Q: How can a binder cover exposed hydrophobic side chains, satisfy the backbone of an open strand edge and accommodate nearby arginines all at once? That is the problem posed by a putative protein from Hexamita inflata, shown here as what may be a single domain.

The target sequence is: MNSSPFDLLQETITDNARLKILLRSNQQIEGELKSYDRHFNLMLVNAIVNGEQKKNYFLRGDNVIFIQKINM

The starting nanobody is: QVQLVESGGGLVQAGGSLRLSCAASGSNSTDDWMGWYRQAPGKQRELVATISYHRDAIYADSVKGRFTISRDNAKNTVYLQMNSLKPEDTAVYYCRHILGLLYVLEFYWGQGTQVTVSS

The predicted pose of the binder on its target:
């Protein structure tokens, strides 16, 4: 069980799992987490952004309202 | 559902102090981070300070030594003590609550409270 929000993000990297992310703009993003920082800025690879594939996609942490680990 | 109520903003002279409070309701989680972000006119929202349920704190470099974050877990309330305030600290301060659930993170924002530091 995760005891902090950073544990979930680190687990995602360790497991090569994908994240589903909802932004304040109501935009939905899915992708593999490559890196994160303590501001919850996220670097995604192999991302799907509103149905379009992106090789790399950077998300600012202040726009994030929901993160779900998927592919478990 | 979580609701966040901020208070304690206002106008203060440079060198002065303010204490912000943010009370969270509708959450019983003991696996969370609460904190403060700020947004100055024409700038993007930036992290100021955040604190875990276990009182592990993280600060932006620009506020270290001047601001102190703390929390009262019984009241589900986070505080930001702001000392030695500068005009550059002028911004809307937003409370943020980050809730960790199994395989899910939920992020909540307060409505914001204005802090204005006059020279």
């Amino acid at each position: 069980m995760n005891s902090s929000p950073f544990d979930l993000l680190q687990e995602t990297i360790t497991d090569n799992a994908r994240l589903k992310i909802l932004l304040r703009s109501n935009q939905q993003i899915e992708g593999e987490l490559k890196s994160y920082d303590r501001h919850f800025n996220l670097m995604l690879v192999n991302a799907i952004v509103n149905g379009e594939q992106k090789k790399n996609y950077f998300l600012r942490g202040d726009n994030v309202i929901f993160i779900q680990k998927i592919n478990m | 559902q979580v609701q966040l109520v901020e208070s304690g903003g206002g106008l203060v002279q440079a060198g002065g102090s303010l204490r912000l409070s943010c009370a969270a309701s509708g959450s019983n989680s003991t696996d969370d981070w609460m904190g403060w972000y700020r947004q100055a006119p024409g700038k993007q929202r930036e992290l100021v300070a955040t604190i875990s349920y276990h009182r592990d704190a993280i600060y932006a470099d620009s506020v270290k030594g001047r601001f102190t974050i703390s929390r009262d877990n019984a009241k589900n309330t986070v505080y930001l003590q702001m000392n030695s305030l500068k005009p550059e600290d002028t911004a809307v301060y937003y409370c943020r609550h980050i809730l960790g659930l199994l395989y899910v993170l939920e992020f909540y924002w307060g409505q914001g409270t204005q802090v204005t530091v006059s020279s």

A: All structures and binding outcomes here are computed, not measured. Numbering runs sequentially along each chain, without an antibody scheme.

The binder's CDR3 loop pairs with a target strand through backbone hydrogen bonds, while its Ile98, Leu105 and Phe107 cover a hydrophobic patch around target Pro5, Phe40 and Ile67. CDR1 lies near the target's N-terminus, and CDR2 reaches target Arg38. Each mutant is made from the baseline, the best design so far.

Q: How does D31Y+I98Y+Y103D+L105Y change affinity for the target?

A: It is predicted to lower it, so the baseline stays. Originally, binder Asp31 touches target Ser3, binder Tyr103 pairs with target Lys69, and binder Ile98 and Leu105 sit on the patch. The mutant has no reliable placement. Tyrosines may crowd the patch, but no single edit can be blamed.

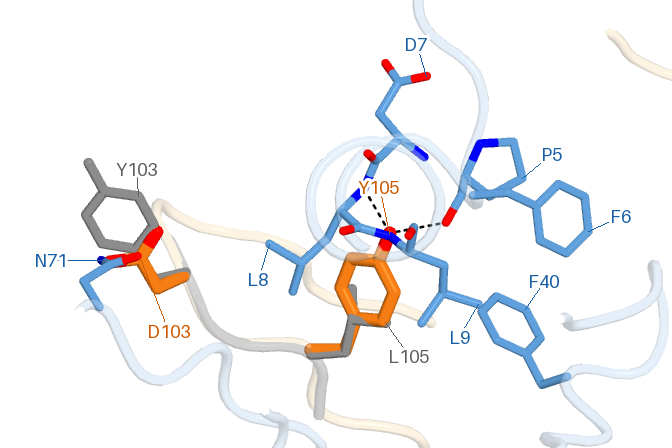
L105Y and Y103D near target Pro5, Leu8, Leu9 and Asn71, with old side chains gray, new ones orange and target residues blue. Here and below, any dashes link polar atoms that lie close in one sampled model; some don't hold up in repeat predictions, and the text doesn't count them.

Q: Can the F107M mutant out-bind the baseline?

A: No, it is predicted to fall short and is dropped. Binder Phe107 rests against target Phe40, Val64, Ile65 and Ile67 and pairs with the Ile65 backbone. With methionine, the binding geometry is uncertain. A flexible chain probably fills this space less well than a flat ring.

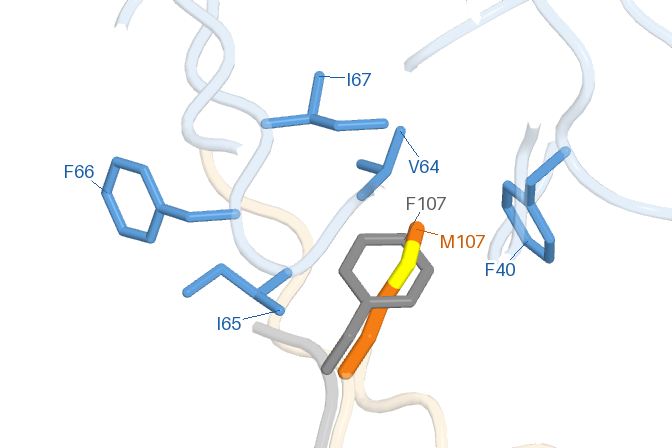
F107M beside target Phe40, Val64, Ile65 and Ile67.

Q: What does D32T+W33I+A57T+Y103D do to complex formation?

A: Complex formation is predicted to be favoured, and this becomes the baseline. In CDR1, Ile33 keeps tryptophan's contacts with target Pro5 and Phe6 and adds Phe40, which may mean a better fit. Binder Thr32 grazes target Pro5, while binder position 57 still makes no lasting contact. Binder Asp103 loses tyrosine's packing against target Lys69 but keeps the backbone bond, and binder Glu106 eases off target Phe66. The credit belongs to the set.

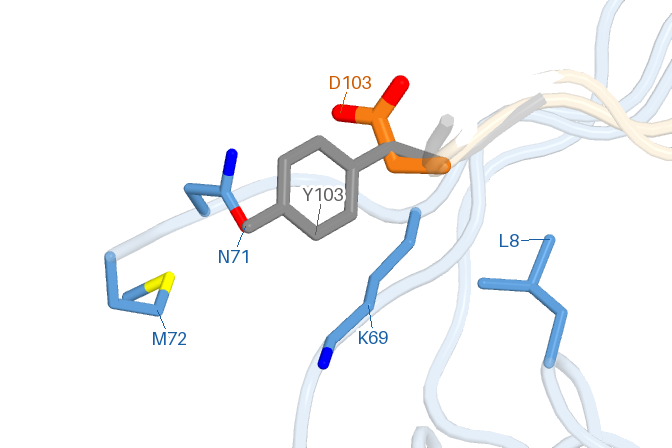
Y103D near target Leu8, Lys69 and Asn71.

Q: If I33V+G100W were made, would binding suffer?

A: Yes, predicted binding suffers badly, and neither edit is kept. Binder Val33 holds target Pro5 but loses Phe6 and Phe40. In CDR3, Trp100 reaches target Leu8, where glycine only brushed target Pro5. The cost could come from the shorter valine, the bulky tryptophan or both.

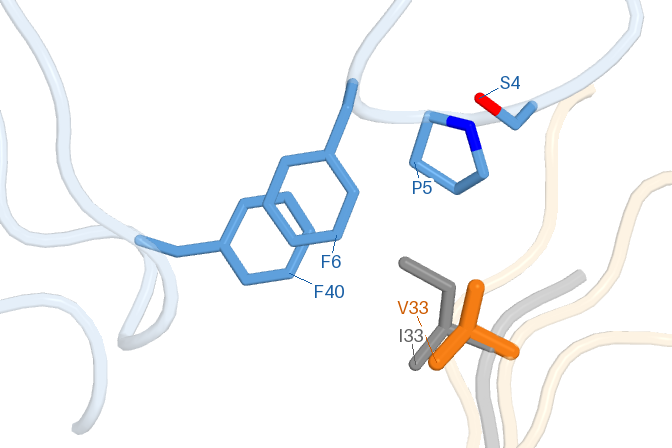
I33V beside target Pro5, Phe6 and Phe40.

Q: Is the I98V+G100F mutant a stronger binder?

A: No, it is modelled as weaker, so the baseline stands. Binder Val98 still meets target Pro5 and Phe40, and binder Phe100 spreads over target Ser3, Pro5 and Leu8. Binder Arg45 gains a backbone bond to target Arg60, but binder Arg96 and Asp103 lose their bonds to the backbones of target Gly61 and Lys69, respectively. The added packing may come at the price of shifting CDR3.

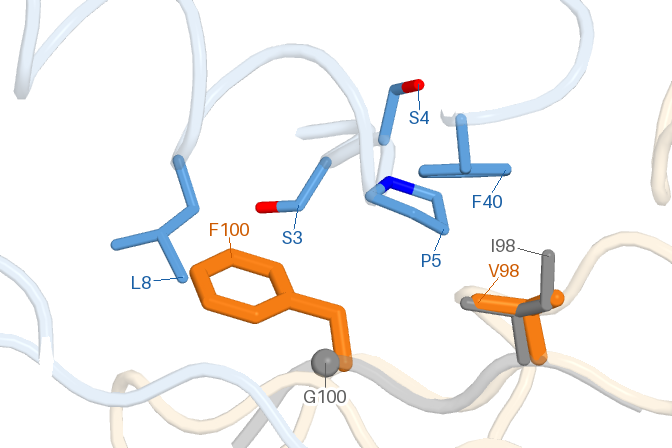
I98V and G100F near target Ser3, Pro5, Leu8 and Phe40.

Q: How does G100S+E106D change affinity?

A: It is expected to lower it sharply, and the pair is discarded. In the baseline, binder Gly100 only skims target Pro5, as binder Glu106 does target Ile65 and Phe66. The mutant cannot be placed with confidence, and such faint contacts do not explain the loss. Altered loop shape is one possibility.

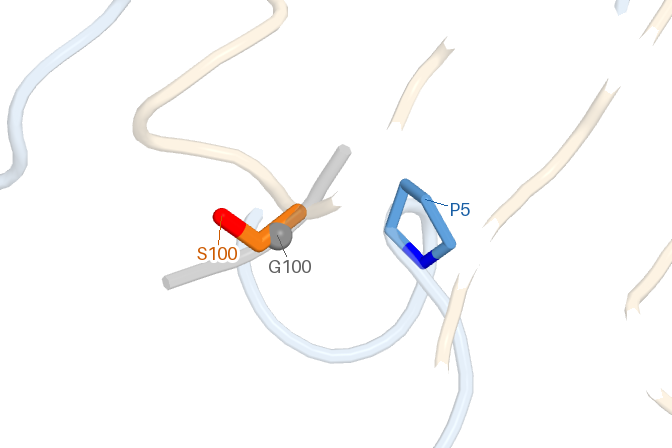
G100S near target Pro5, with the mutant laid onto the earlier design's pose.

Q: Can T30F+T32V+Y59Q+F107L out-bind the baseline?

A: No, it falls far short in the prediction and is set aside. The nanobody sits differently. Its positions 30 and 32, formerly at the fringe, now pair with target Ile67 and Ile65. Binder Leu107 leaves the site that phenylalanine filled, and binder Gln59 loses a light touch on target Arg38. CDR1 seems a poor substitute for CDR3 on this strand.

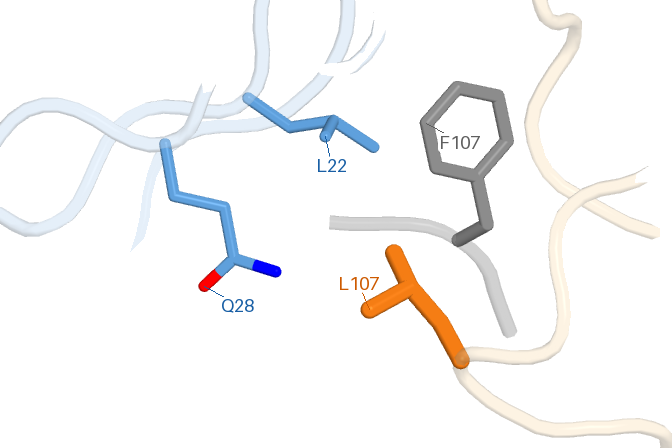
F107L with target Leu22 and Gln28, the old binder laid onto the new pose.

Q: What is the prediction for D31N+H54Y?

A: Complex formation is predicted to be favoured, and both edits join the baseline. Binder Asn31 keeps aspartate's packing and hydrogen bond at target Ser4 and adds contact with Ser3. In CDR2, Tyr54 leans on target Asn2, whereas histidine hardly reached target Ser3. Binder Asp103 also gains a hydrogen bond to target Asn71. Neutral polar groups may suit the target's polar N-terminal stretch, though the two effects cannot be separated.

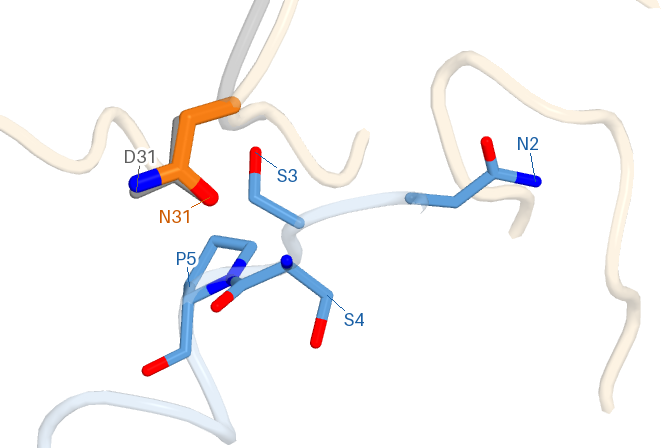
D31N beside target Asn2, Ser3, Ser4 and Pro5.

Q: Would binding suffer with Y54S+I58D+D103H+L105W?

A: Yes, modelled binding suffers greatly, leaving the baseline unchanged. Binder Ser54 loses target Asn2, and binder His103 loses the bond to target Asn71. Binder Asp58 gains a salt bridge to target Arg38, while binder Trp105 adds target Thr12 and a bond to the Pro5 backbone. Elsewhere, binder Ile33 and Val104 part from target Phe40 and Gln68, respectively. Tryptophan may wedge the surfaces apart, but the other edits could contribute.

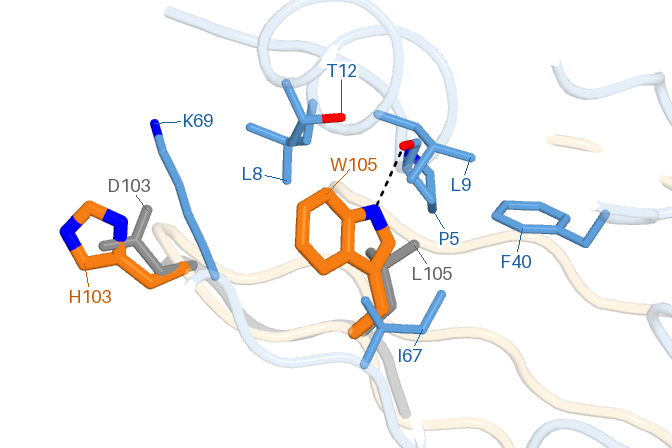
L105W and D103H near target Pro5, Leu9, Thr12, Ile67 and Lys69.

Q: Is E106A a stronger binder?

A: No, it is predicted to be much weaker, so glutamate stays. Binder Glu106 lightly touches target Ile65 and Phe66, and alanine retains only the touch on Ile65. That small difference does not explain so large a drop.

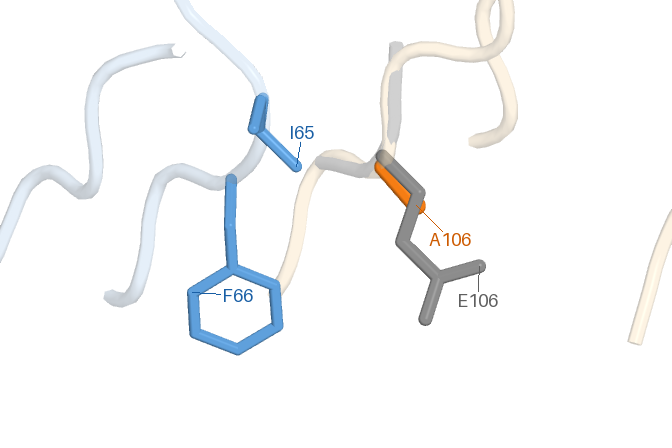
E106A beside target Ile65 and Phe66.

Q: How does I58D alone change affinity?

A: It is predicted to raise it, giving a new baseline. Like isoleucine, binder Asp58 lies against target Arg38, but its carboxylate adds a salt bridge, the likely source of the gain. Binder Asn31 also picks up target Pro5 and binder Leu105 target Phe40, while binder Asp103 loses its packing against target Lys69. The companion edits apparently masked this benefit earlier.

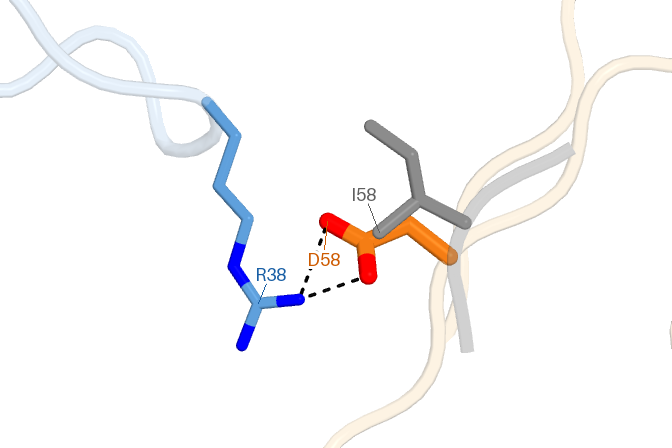
I58D beside target Arg38.

Q: Can Y54R+E106P out-bind the baseline?

A: No, it is computed to fall far short and is not kept. Binder Tyr54 and Glu106 contact target Asn2 and Phe66, respectively, in the baseline, but the mutant yields no trustworthy arrangement. Proline restricts the backbone and lacks an amide hydrogen, so it may distort the pairing segment of CDR3. Arginine's share is unknown.

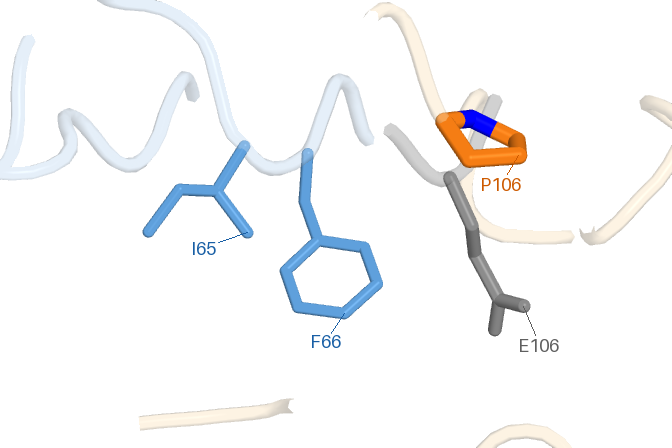
E106P beside target Ile65 and Phe66.

Q: What does I33N do to complex formation?

A: Complex formation is predicted to be strongly disfavoured, so isoleucine stays. Binder Ile33 nestles among target Pro5, Phe6 and Phe40, whereas the mutant has no dependable placement. Asparagine is similar in size, which suggests that the trouble is burying a polar amide among nonpolar rings.

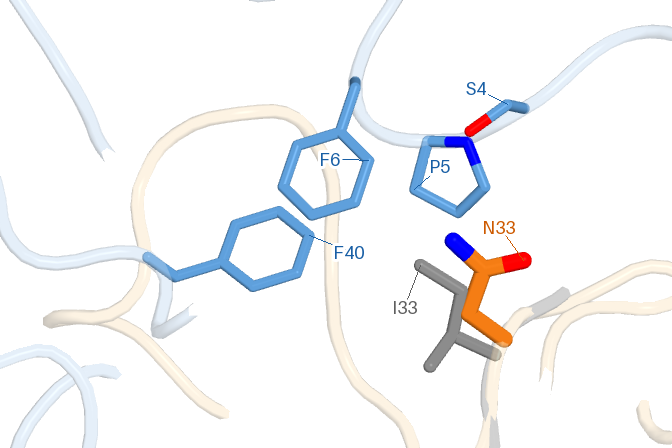
I33N near target Pro5, Phe6 and Phe40, with the mutant laid onto the earlier design's pose.

Q: If I33Y+D58I were made, would binding suffer?

A: Yes, it is expected to suffer severely, and the baseline holds. Binder Ile58 gives up the salt bridge to target Arg38, which probably explains part of the loss. Binder Tyr33 meets the same target residues as isoleucine, but nearby binder Asn31 loses target Ser4 and Pro5, perhaps displaced by the larger ring.

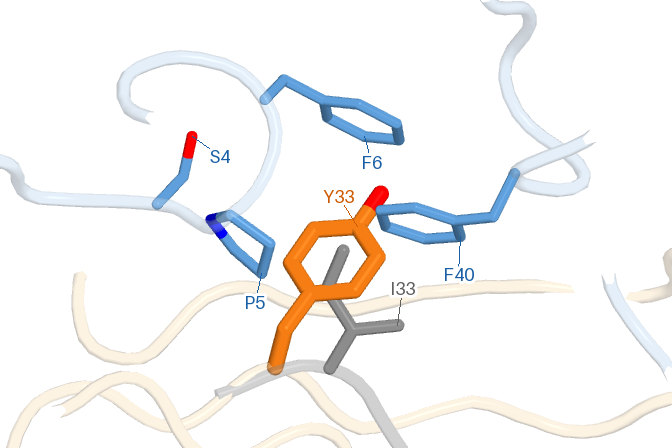
I33Y beside target Ser4, Pro5, Phe6 and Phe40.

Q: Is N31Q a stronger binder?

A: No, it is modelled as far weaker, so asparagine remains. Binder Asn31 lies along target Ser3, Ser4 and Pro5 and bonds to the Ser4 backbone. Glutamine touches and bonds only to target Ser3, and binder Gln44 loses its hydrogen bond to target Arg60. The extra methylene seems to put the amide out of register.

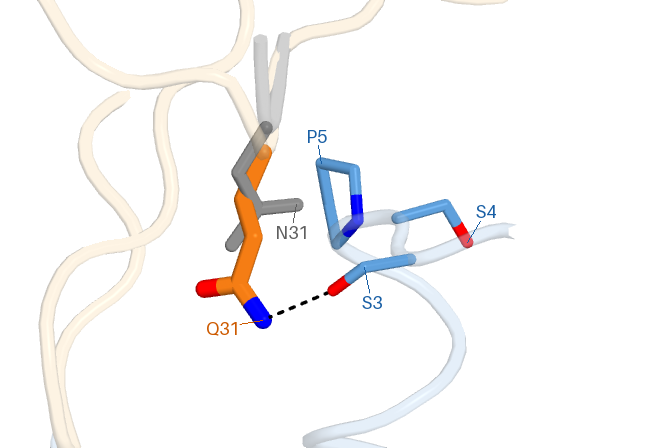
N31Q beside target Ser3, Ser4 and Pro5.

Q: How does V104A change affinity?

A: Predicted affinity is about unchanged, and the baseline keeps valine. Binder Ala104 retains target Phe66 but loses Gln68. Binder Asn31 also slips off target Pro5, and binder Asp103 loses its bond to target Asn71, so these contacts appear to matter little.

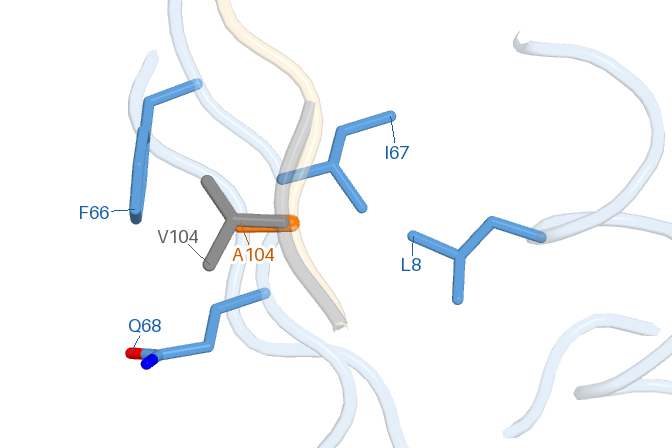
V104A near target Phe66, Ile67 and Gln68.

Q: Which design comes out best overall?

A: The one carrying D31N+D32T+W33I+H54Y+A57T+I58D+Y103D. It is predicted to bind far better than the start, with a confidently modelled interface.

Its sequence is: QVQLVESGGGLVQAGGSLRLSCAASGSNSTNTIMGWYRQAPGKQRELVATISYYRDTDYADSVKGRFTISRDNAKNTVYLQMNSLKPEDTAVYYCRHILGLLDVLEFYWGQGTQVTVSS

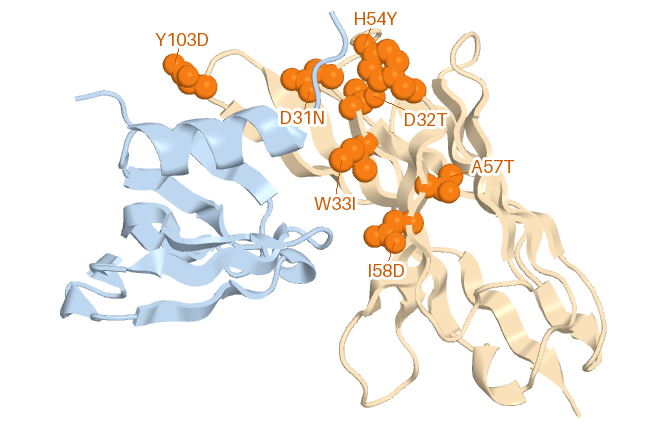
The whole final complex, with the target pale blue, the binder pale orange and side chains that differ from the start as orange spheres.

Q: What does this target want from a binder?

A: The predictions favour a CDR3 that pairs with the backbone of target Ile65, Ile67 and Lys69 while binder Ile98, Leu105 and Phe107 cover the hydrophobic patch. At binder position 107, phenylalanine does better than methionine. They also favour a medium-sized hydrophobe, isoleucine, at binder 33, a short amide at binder 31 facing the target Ser4 backbone, and aspartate at binder 58 opposite target Arg38. Binder Glu106 is worth keeping although its contacts do not show why, whereas binder 104 tolerates alanine. Binder Tyr54 and Asp103 are supported only in combination with other edits, and the framework contacts around target His39, Arg60 and Asp62 remain untested.

On the binder, the predictions argue against a polar amide at 33 or a longer one at 31. With less certainty, because those edits come in groups, they also discourage replacing Gly100 or putting large aromatics at 98 and 105. Extra contacts do not seem to help when existing backbone bonds or hydrophobic packing are lost along the way.